User: A helical leucine, ringed by hydrophobic side chains from an 87-residue minibinder, marks this site on a histidine kinase from Kribbella.

The target, possibly a single domain, is: MDAYREAQRLYAQAMLSTASGQDRIAELEQTVQRIGELVPTAAPGDRAAVLLMNSSLVELIAGESR

The starting binder is: MKLITIDEVVDFIKSQGYEQVLENESGDFIPFVKKGKQLFTLATEYEGQKYLIFAFKSPNKVAKLVVKLNDEDKVDFDEVKEFVKSQ

Structure prediction before any mutation:
């Protein structure tokens, strides 16, 4: 399994999800953790992109917590 | 309504002063930056429907747009233009 492709899949699912409120925040936090676990297994050239996907989700969590 | 390809979306984003910061093989996830701003695009398919997802971030704003690709892999330019320019 390609860690970059799996990170894309998880990121897309999180971005397309219709969950709201606390369920949405929990979903985003779980996705951040799952993508973060893929970083060590990603090819060195893909790690920046995987980290950027996670940073996008972290910012969404911050935005929704305000 | 004008329908444009993903390549045309990329060209439009660059025309707005963004630079693409990664050159990965797939081109499905494309991060762009402009001073103080990040705009990410992701082309994806979920349950048989193709999407183009935009994620924007600046120091004081986070925004998202999800648009559907039609059967010719094109998106509505007006939606993309409005989103990108409003950031």
């Amino acid at each position: 399994m390609d860690a970059y492709r799996e990170a894309q899949r998880l990121y897309a699912q999180a971005m397309l999800s219709t969950a709201s409120g606390q369920d949405r925040i929990a979903e985003l936090e779980q996705t951040v953790q799952r993508i973060g676990e893929l970083v060590p297994t990603a090819a060195p050239g893909d790690r920046a992109a995987v980290l950027l996907m996670n940073s996008s989700l972290v910012e969404l969590i911050a935005g929704e917590s305000r | 309504m004008k329908l444009i390809t993903i390549d045309e979306v990329v060209d439009f984003i660059k025309s707005q002063g963004y630079e693409q910061v990664l050159e990965n093989e797939s081109g499905d996830f494309i991060p762009f930056v402009k001073k103080g701003k990040q705009l990410f695009t992701l082309a994806t398919e979920y349950e048989g429907q193709k999407y183009l997802i935009f994620a924007f971030k600046s120091p004081n704003k986070v925004a998202k747009l999800v648009v559907k690709l039609n059967d010719e892999d094109k998106v509505d330019f007006d939606e993309v233009k409005e989103f990108v320019k409003s950031q």

How do they meet?

Reply: The binder lays its strands across the target's helices, covering that leucine, Leu52, and a neighbouring patch around Ala12, Met15 and Leu16. All structures and outcomes here are computed predictions, with nothing measured in a lab. Each step is compared with the incumbent, the best design so far.

User: Binder Phe29 rests against target Ala49, Leu52 and Met53. What does Phe29 to Tyr do?

Reply: The design is predicted to bind worse. No reliable pose emerges, so it is only a guess that the added hydroxyl is costly to bury on this nonpolar patch.

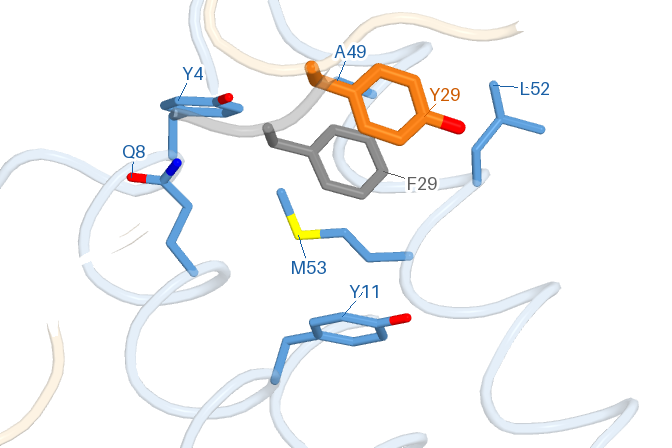
Phe29 to Tyr, with the old side chain gray, the new one orange, and target residues including Ala49, Leu52 and Met53 blue. In every panel, a dashed line is a polar contact in that particular model; the text goes by what most predictions agree on, which may be fewer bonds.

User: Ser26, in a binder loop, grazes target Tyr4 and Arg5. What about Ser26 to Gln?

Reply: Predicted binding is about the same. Glutamine settles against both residues, but this extra contact apparently adds little, and serine stays.

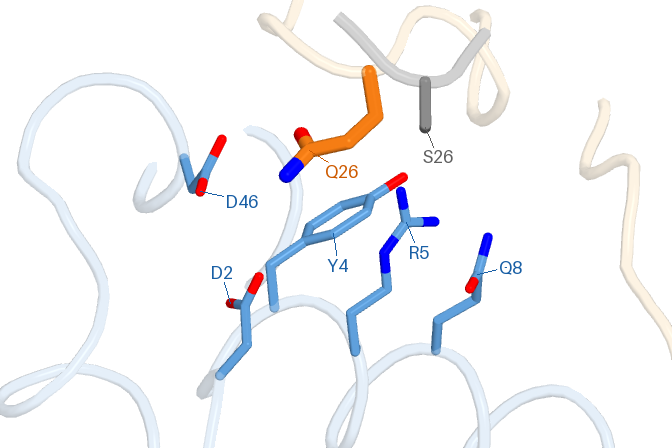
Ser26 to Gln, near target Tyr4 and Arg5.

User: And Ser26 to Lys, at that same lightly touching position?

Reply: Again the prediction hardly moves. Lysine lies against target Tyr4 and Arg5 and forms a salt bridge with target Asp46. The cost of pulling charges from water may cancel that gain.

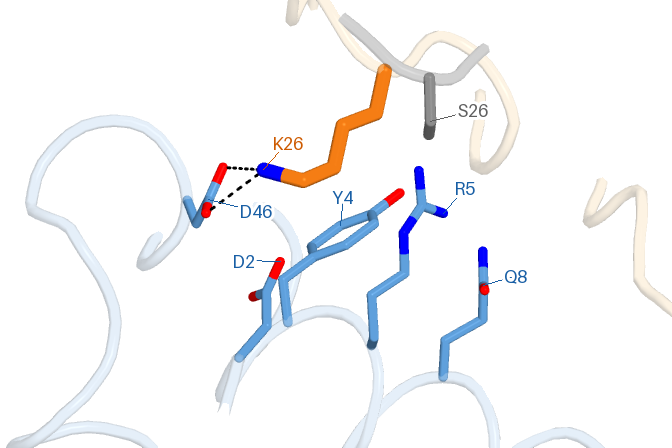
Ser26 to Lys, near target Tyr4, Arg5 and Asp46.

User: Thr44, on the binder's second strand, touches target Ala12. How does Thr44 to Val fare?

Reply: It is predicted to bind better and becomes the incumbent. Valine meets target Gln8 as well as Ala12, and binder Asp28 gains hydrogen bonds to target Tyr4 and Gln8. Those bonds also appear in the two neutral steps, so the likelier cause is trading a hydroxyl for a methyl beside the nonpolar alanine.

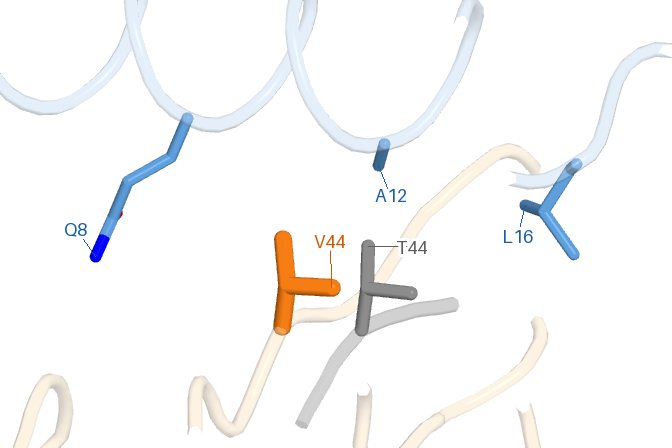
Thr44 to Val, with target Gln8, Ala12 and Leu16.

User: With Val44 carried forward, binder Leu42 contacts target Gln8 and Tyr11. What follows from Leu42 to Pro?

Reply: Predicted binding is far worse. Proline keeps only target Tyr11, and contacts shift elsewhere, with binder Tyr46 losing target Arg9 and Gln13. Proline lacks a backbone amide hydrogen and probably distorts the strand.

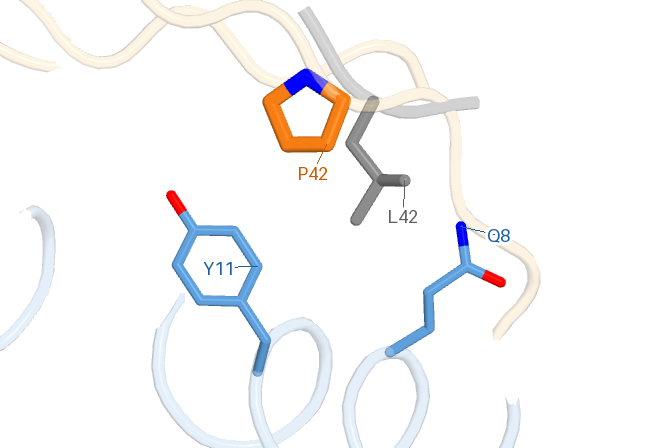
Leu42 to Pro, beside target Gln8 and Tyr11.

User: Binder Phe40 covers target Leu52 and Ser56. What happens with Phe40 to Val?

Reply: This variant is expected to bind worse. Valine only brushes target Tyr11 and Ser56, and seems too short to fill the space the ring occupies.

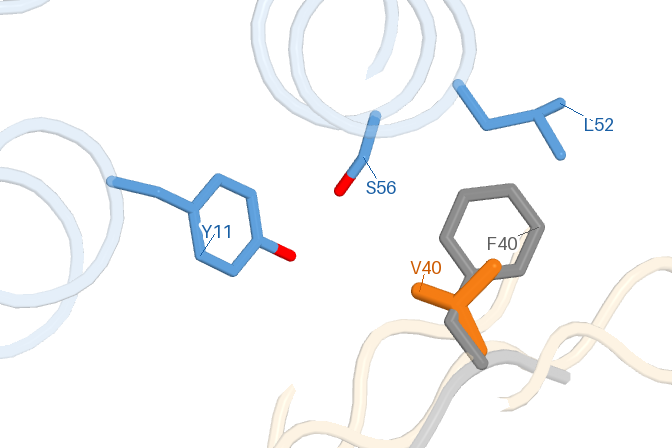
Phe40 to Val, with target Tyr11, Leu52 and Ser56.

User: Binder Tyr46 spans target Arg9, Ala12, Gln13 and Leu16, hydrogen bonding to Gln13. What about Tyr46 to Asp?

Reply: The prediction is for worse binding. Aspartate retains only target Leu16, suggesting that a small charged group cannot replace a broad ring lying along the helix.

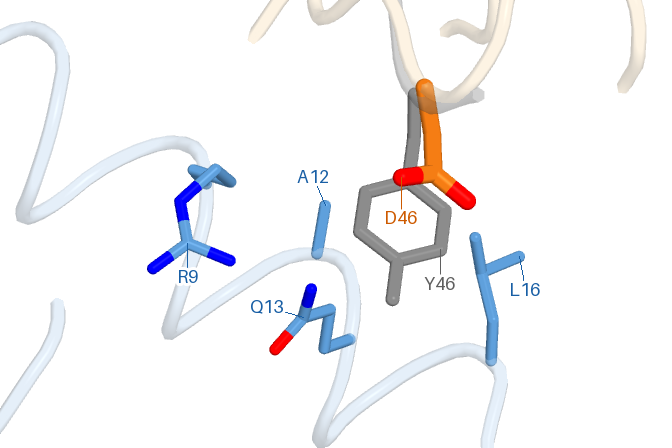
Tyr46 to Asp, facing target Arg9, Ala12, Gln13 and Leu16.

User: Binder Ala55 skims target Tyr11, Met15 and Ser56. Does Ala55 to Asn change anything?

Reply: It is predicted to bind worse. Asparagine presses on target Ser56, while binder Tyr46 loses its hydrogen bond to target Gln13. A larger polar group may fit poorly in this partly nonpolar gap.

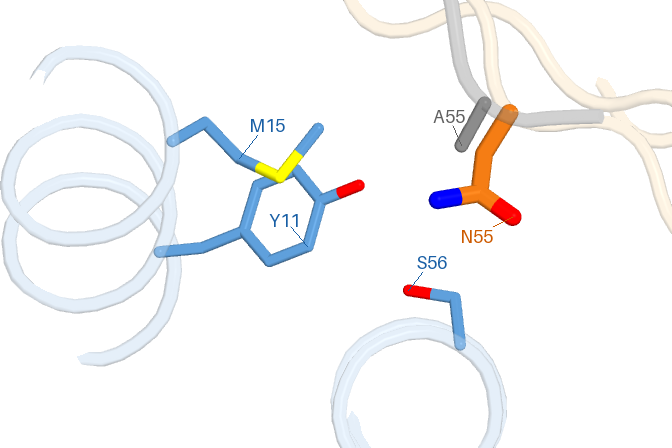
Ala55 to Asn, among target Tyr11, Met15 and Ser56.

User: Its neighbour Phe54 has only a glancing contact with target Met15. What does Phe54 to Val give?

Reply: Modelled binding is worse. Valine has no lasting contact with the target, but so little is lost that contacts don't explain the result. The ring may support the binder's own fold.

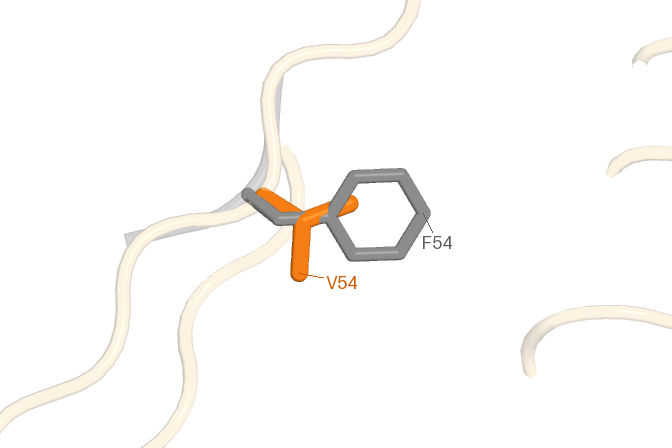
Phe54 to Val, with no target residue close enough to draw.

User: In the incumbent, Ser26 just brushes target Tyr4. How about Ser26 to Asp?

Reply: That substitution is predicted to bind worse. Aspartate forms a salt bridge with target Arg5, but binder Asp28 and Tyr46 lose contacts. Unlike glutamine or lysine, it may compete with binder Asp28 for that arginine and unsettle the loop.

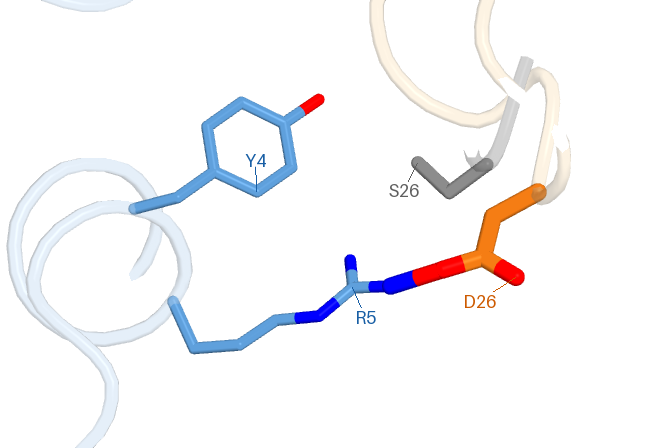
Ser26 to Asp, beside target Tyr4 and Arg5.

User: Binder Lys34, on the first strand, makes no consistent contact with the target. What about Lys34 to Ala?

Reply: Predicted binding is essentially unchanged, and lysine stays. Alanine doesn't engage the target either, which probably explains the tolerance. Binder Tyr46 loses its hydrogen bond here too, so that bond alone seems not to be decisive.

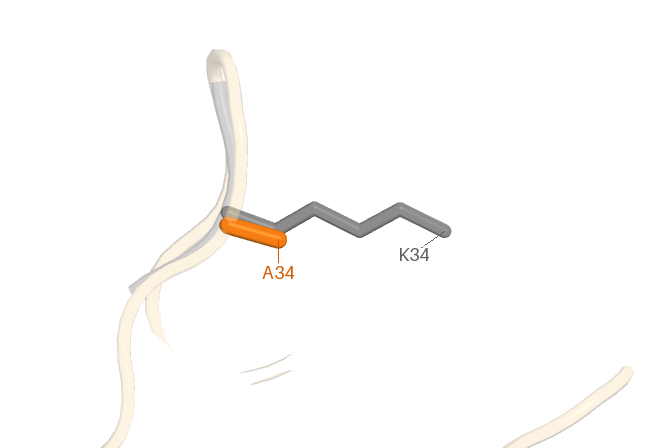
Lys34 to Ala, with no target residue near enough to show.

User: Returning to binder Phe40, over target Leu52 and Ser56, what does Phe40 to Ala do?

Reply: Worse binding is predicted. Alanine falls out of steady contact, and binder Asp28 and Tyr46 lose some packing. As with valine, the likely problem is an unfilled space.

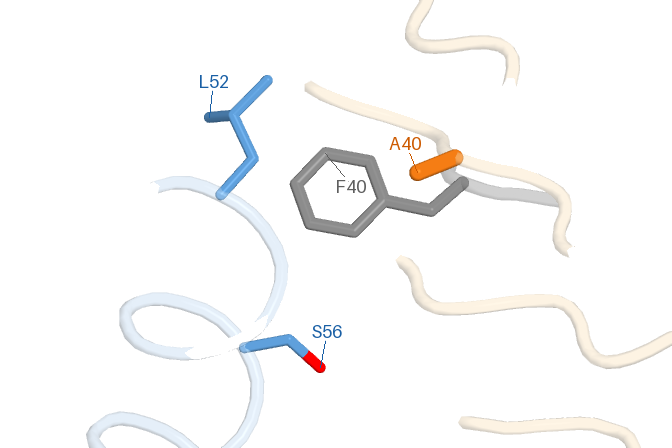
Phe40 to Ala, opposite target Leu52 and Ser56.

User: Binder Ile53, on the third strand, sits against target Ala12 and Met15. And Ile53 to Tyr?

Reply: The design is predicted to bind far worse. Its placement is too uncertain to read contacts from, but a long aromatic side chain plausibly cannot fit between sheet and helix here.

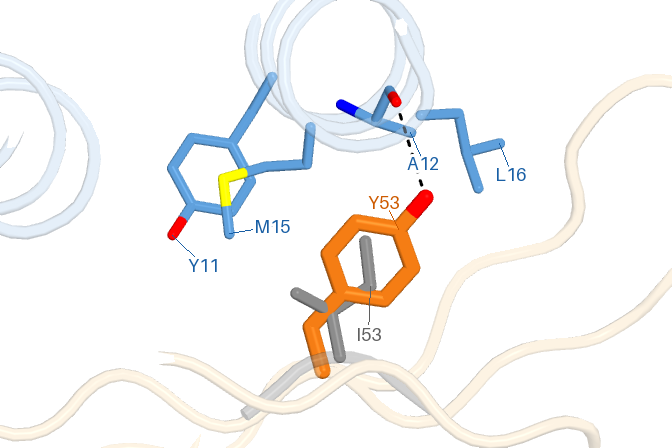
Ile53 to Tyr, with target Tyr11, Ala12, Met15 and Leu16.

User: What about Ala55 to Pro, where the binder's alanine lightly meets target Tyr11, Met15 and Ser56?

Reply: Computed binding is far worse. Proline keeps those faint contacts, but binder Ile53 loses target Ala12, and binder Tyr46 loses target Arg9 and Gln13. This points to a disturbed strand backbone.

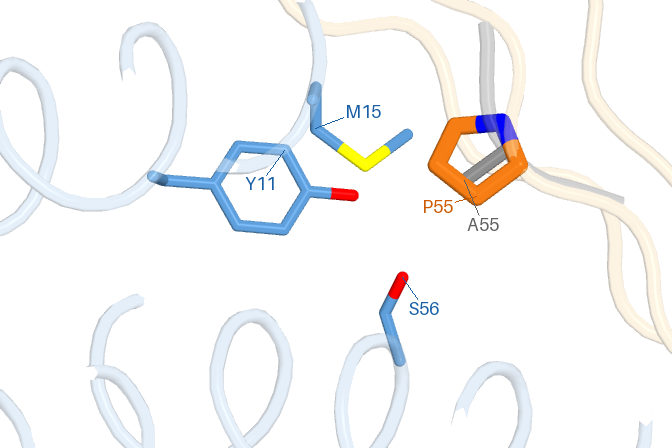
Ala55 to Pro, near target Tyr11, Met15 and Ser56.

User: Binder Lys64, on the fourth strand, touches target Met15 and hydrogen bonds to its backbone, close to the positive target Arg24. What comes of Lys64 to His?

Reply: It is predicted to bind far better, making a new incumbent. Histidine lies against target Met15 and Leu60 and hydrogen bonds to target Ser56, while binder Phe40 gains target Met53. The added contacts and reduced charge repulsion may both help in this design.

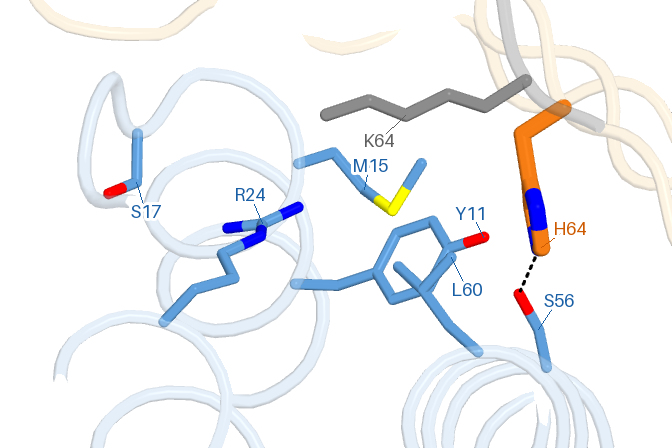
Lys64 to His, with target Met15, Arg24, Ser56 and Leu60.

User: The incumbent now carries Val44 and His64, and its loop residue Leu22 has no stable hold on the target. What does Leu22 to Phe do?

Reply: Better binding is predicted, and the substitution is kept. Phenylalanine reaches target Ala48 and Leu52, and binder Asn24 regains a hydrogen bond to target Tyr4. The larger ring probably covers nonpolar surface that leucine no longer holds.

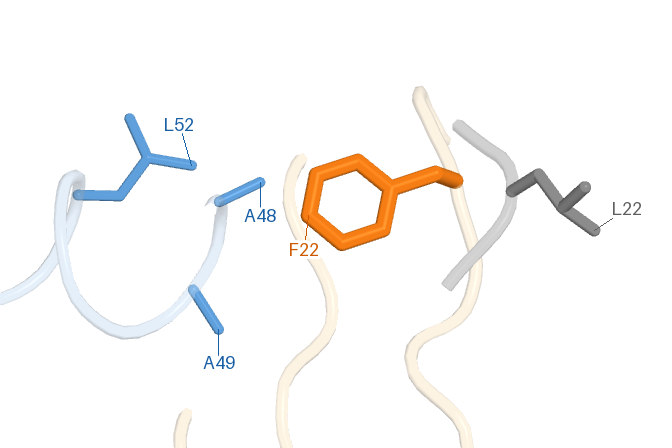
Leu22 to Phe, by target Ala48, Ala49 and Leu52.

User: Binder Phe40 now contacts target Tyr11, Leu52, Met53 and Ser56. How does Phe40 to Met compare?

Reply: It is expected to bind worse. Methionine touches the same residues, but binder His64 loses target Ser56 and Leu60. Together with the valine and alanine steps, this suggests that the ring's rigid shape matters as well as its reach.

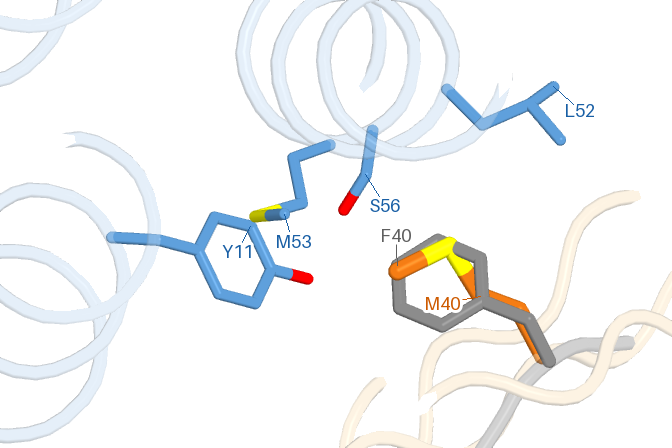
Phe40 to Met, among target Tyr11, Leu52, Met53 and Ser56.

User: Binder His64 meets target Met15, Ser56 and Leu60. With Phe22 present, what about the reversal, His64 to Lys?

Reply: Predicted binding stays about level, so histidine remains. Lysine recovers its bond to the backbone of target Met15 and again sits near target Arg24, while binder Val62 picks up target Leu60. The contacts don't clearly explain why the earlier large difference vanishes; histidine's advantage may depend on the rest of the binder.

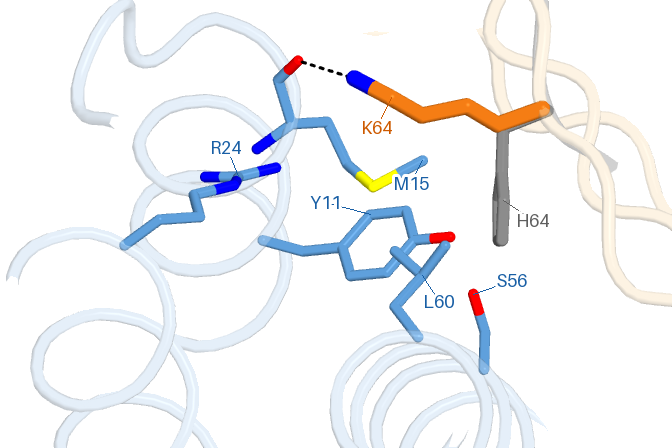
His64 to Lys, with target Met15, Arg24, Ser56 and Leu60.

User: Binder Phe29 now lies on target Ala49 and Leu52. What about Phe29 to Leu?

Reply: This design is predicted to bind worse. Leucine touches target Ala49 and Met53 but gives up Leu52, and contacts shift elsewhere. Since tyrosine also fares worse, the position appears to prefer a purely nonpolar ring.

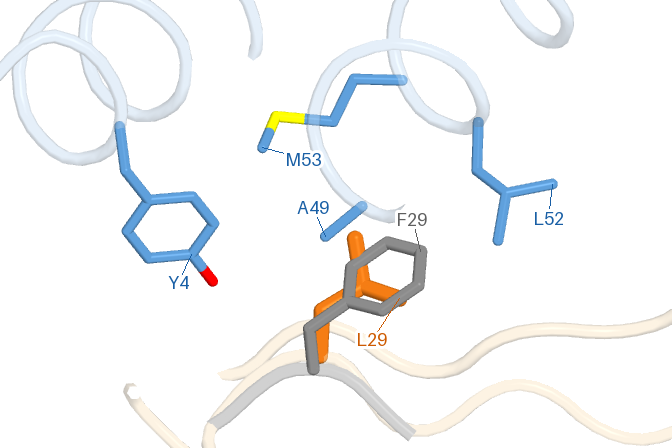
Phe29 to Leu, facing target Ala49, Leu52 and Met53.

User: Which design is best overall, and what does this target want?

Reply: The best combines Leu22 to Phe, Thr44 to Val and Lys64 to His. It is predicted to bind far better than the start, with a confidently modelled interface.

Its sequence is: MKLITIDEVVDFIKSQGYEQVFENESGDFIPFVKKGKQLFTLAVEYEGQKYLIFAFKSPNKVAHLVVKLNDEDKVDFDEVKEFVKSQ

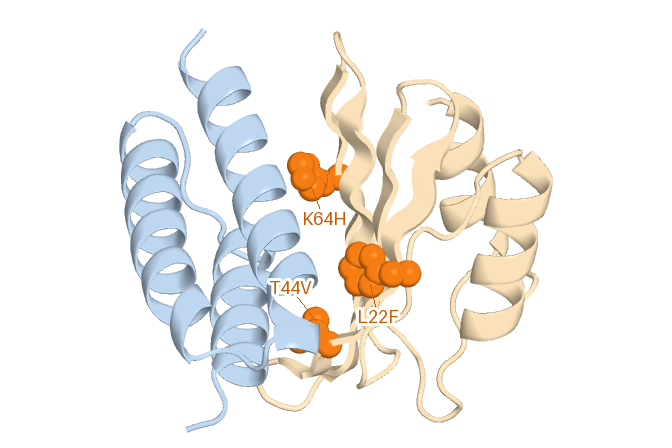
The final complex, with the target pale blue, the binder pale orange and the side chains that differ from the start as orange spheres.

The predictions favor phenylalanines at binder positions 22, 29 and 40, gathered around target Leu52. Along the target helix from Gln8 to Leu16, they favor binder Leu42, Val44 and Ile53 for aliphatic packing, with Tyr46 as a broad ring. Small Ala55 and bulky Phe54 are worth keeping in the binder despite their slight contact. Binder His64 suits target Met15, Ser56 and Leu60, although lysine does about as well once Phe22 is present.

The predictions disfavor proline in the binder's contacting strands, smaller or more flexible replacements for its aromatic rings, tyrosine at 29 or 53, asparagine at 55, and aspartate at 26 or 46. New salt bridges from binder position 26 bring no predicted gain, so well-fitted nonpolar contact looks like the better investment.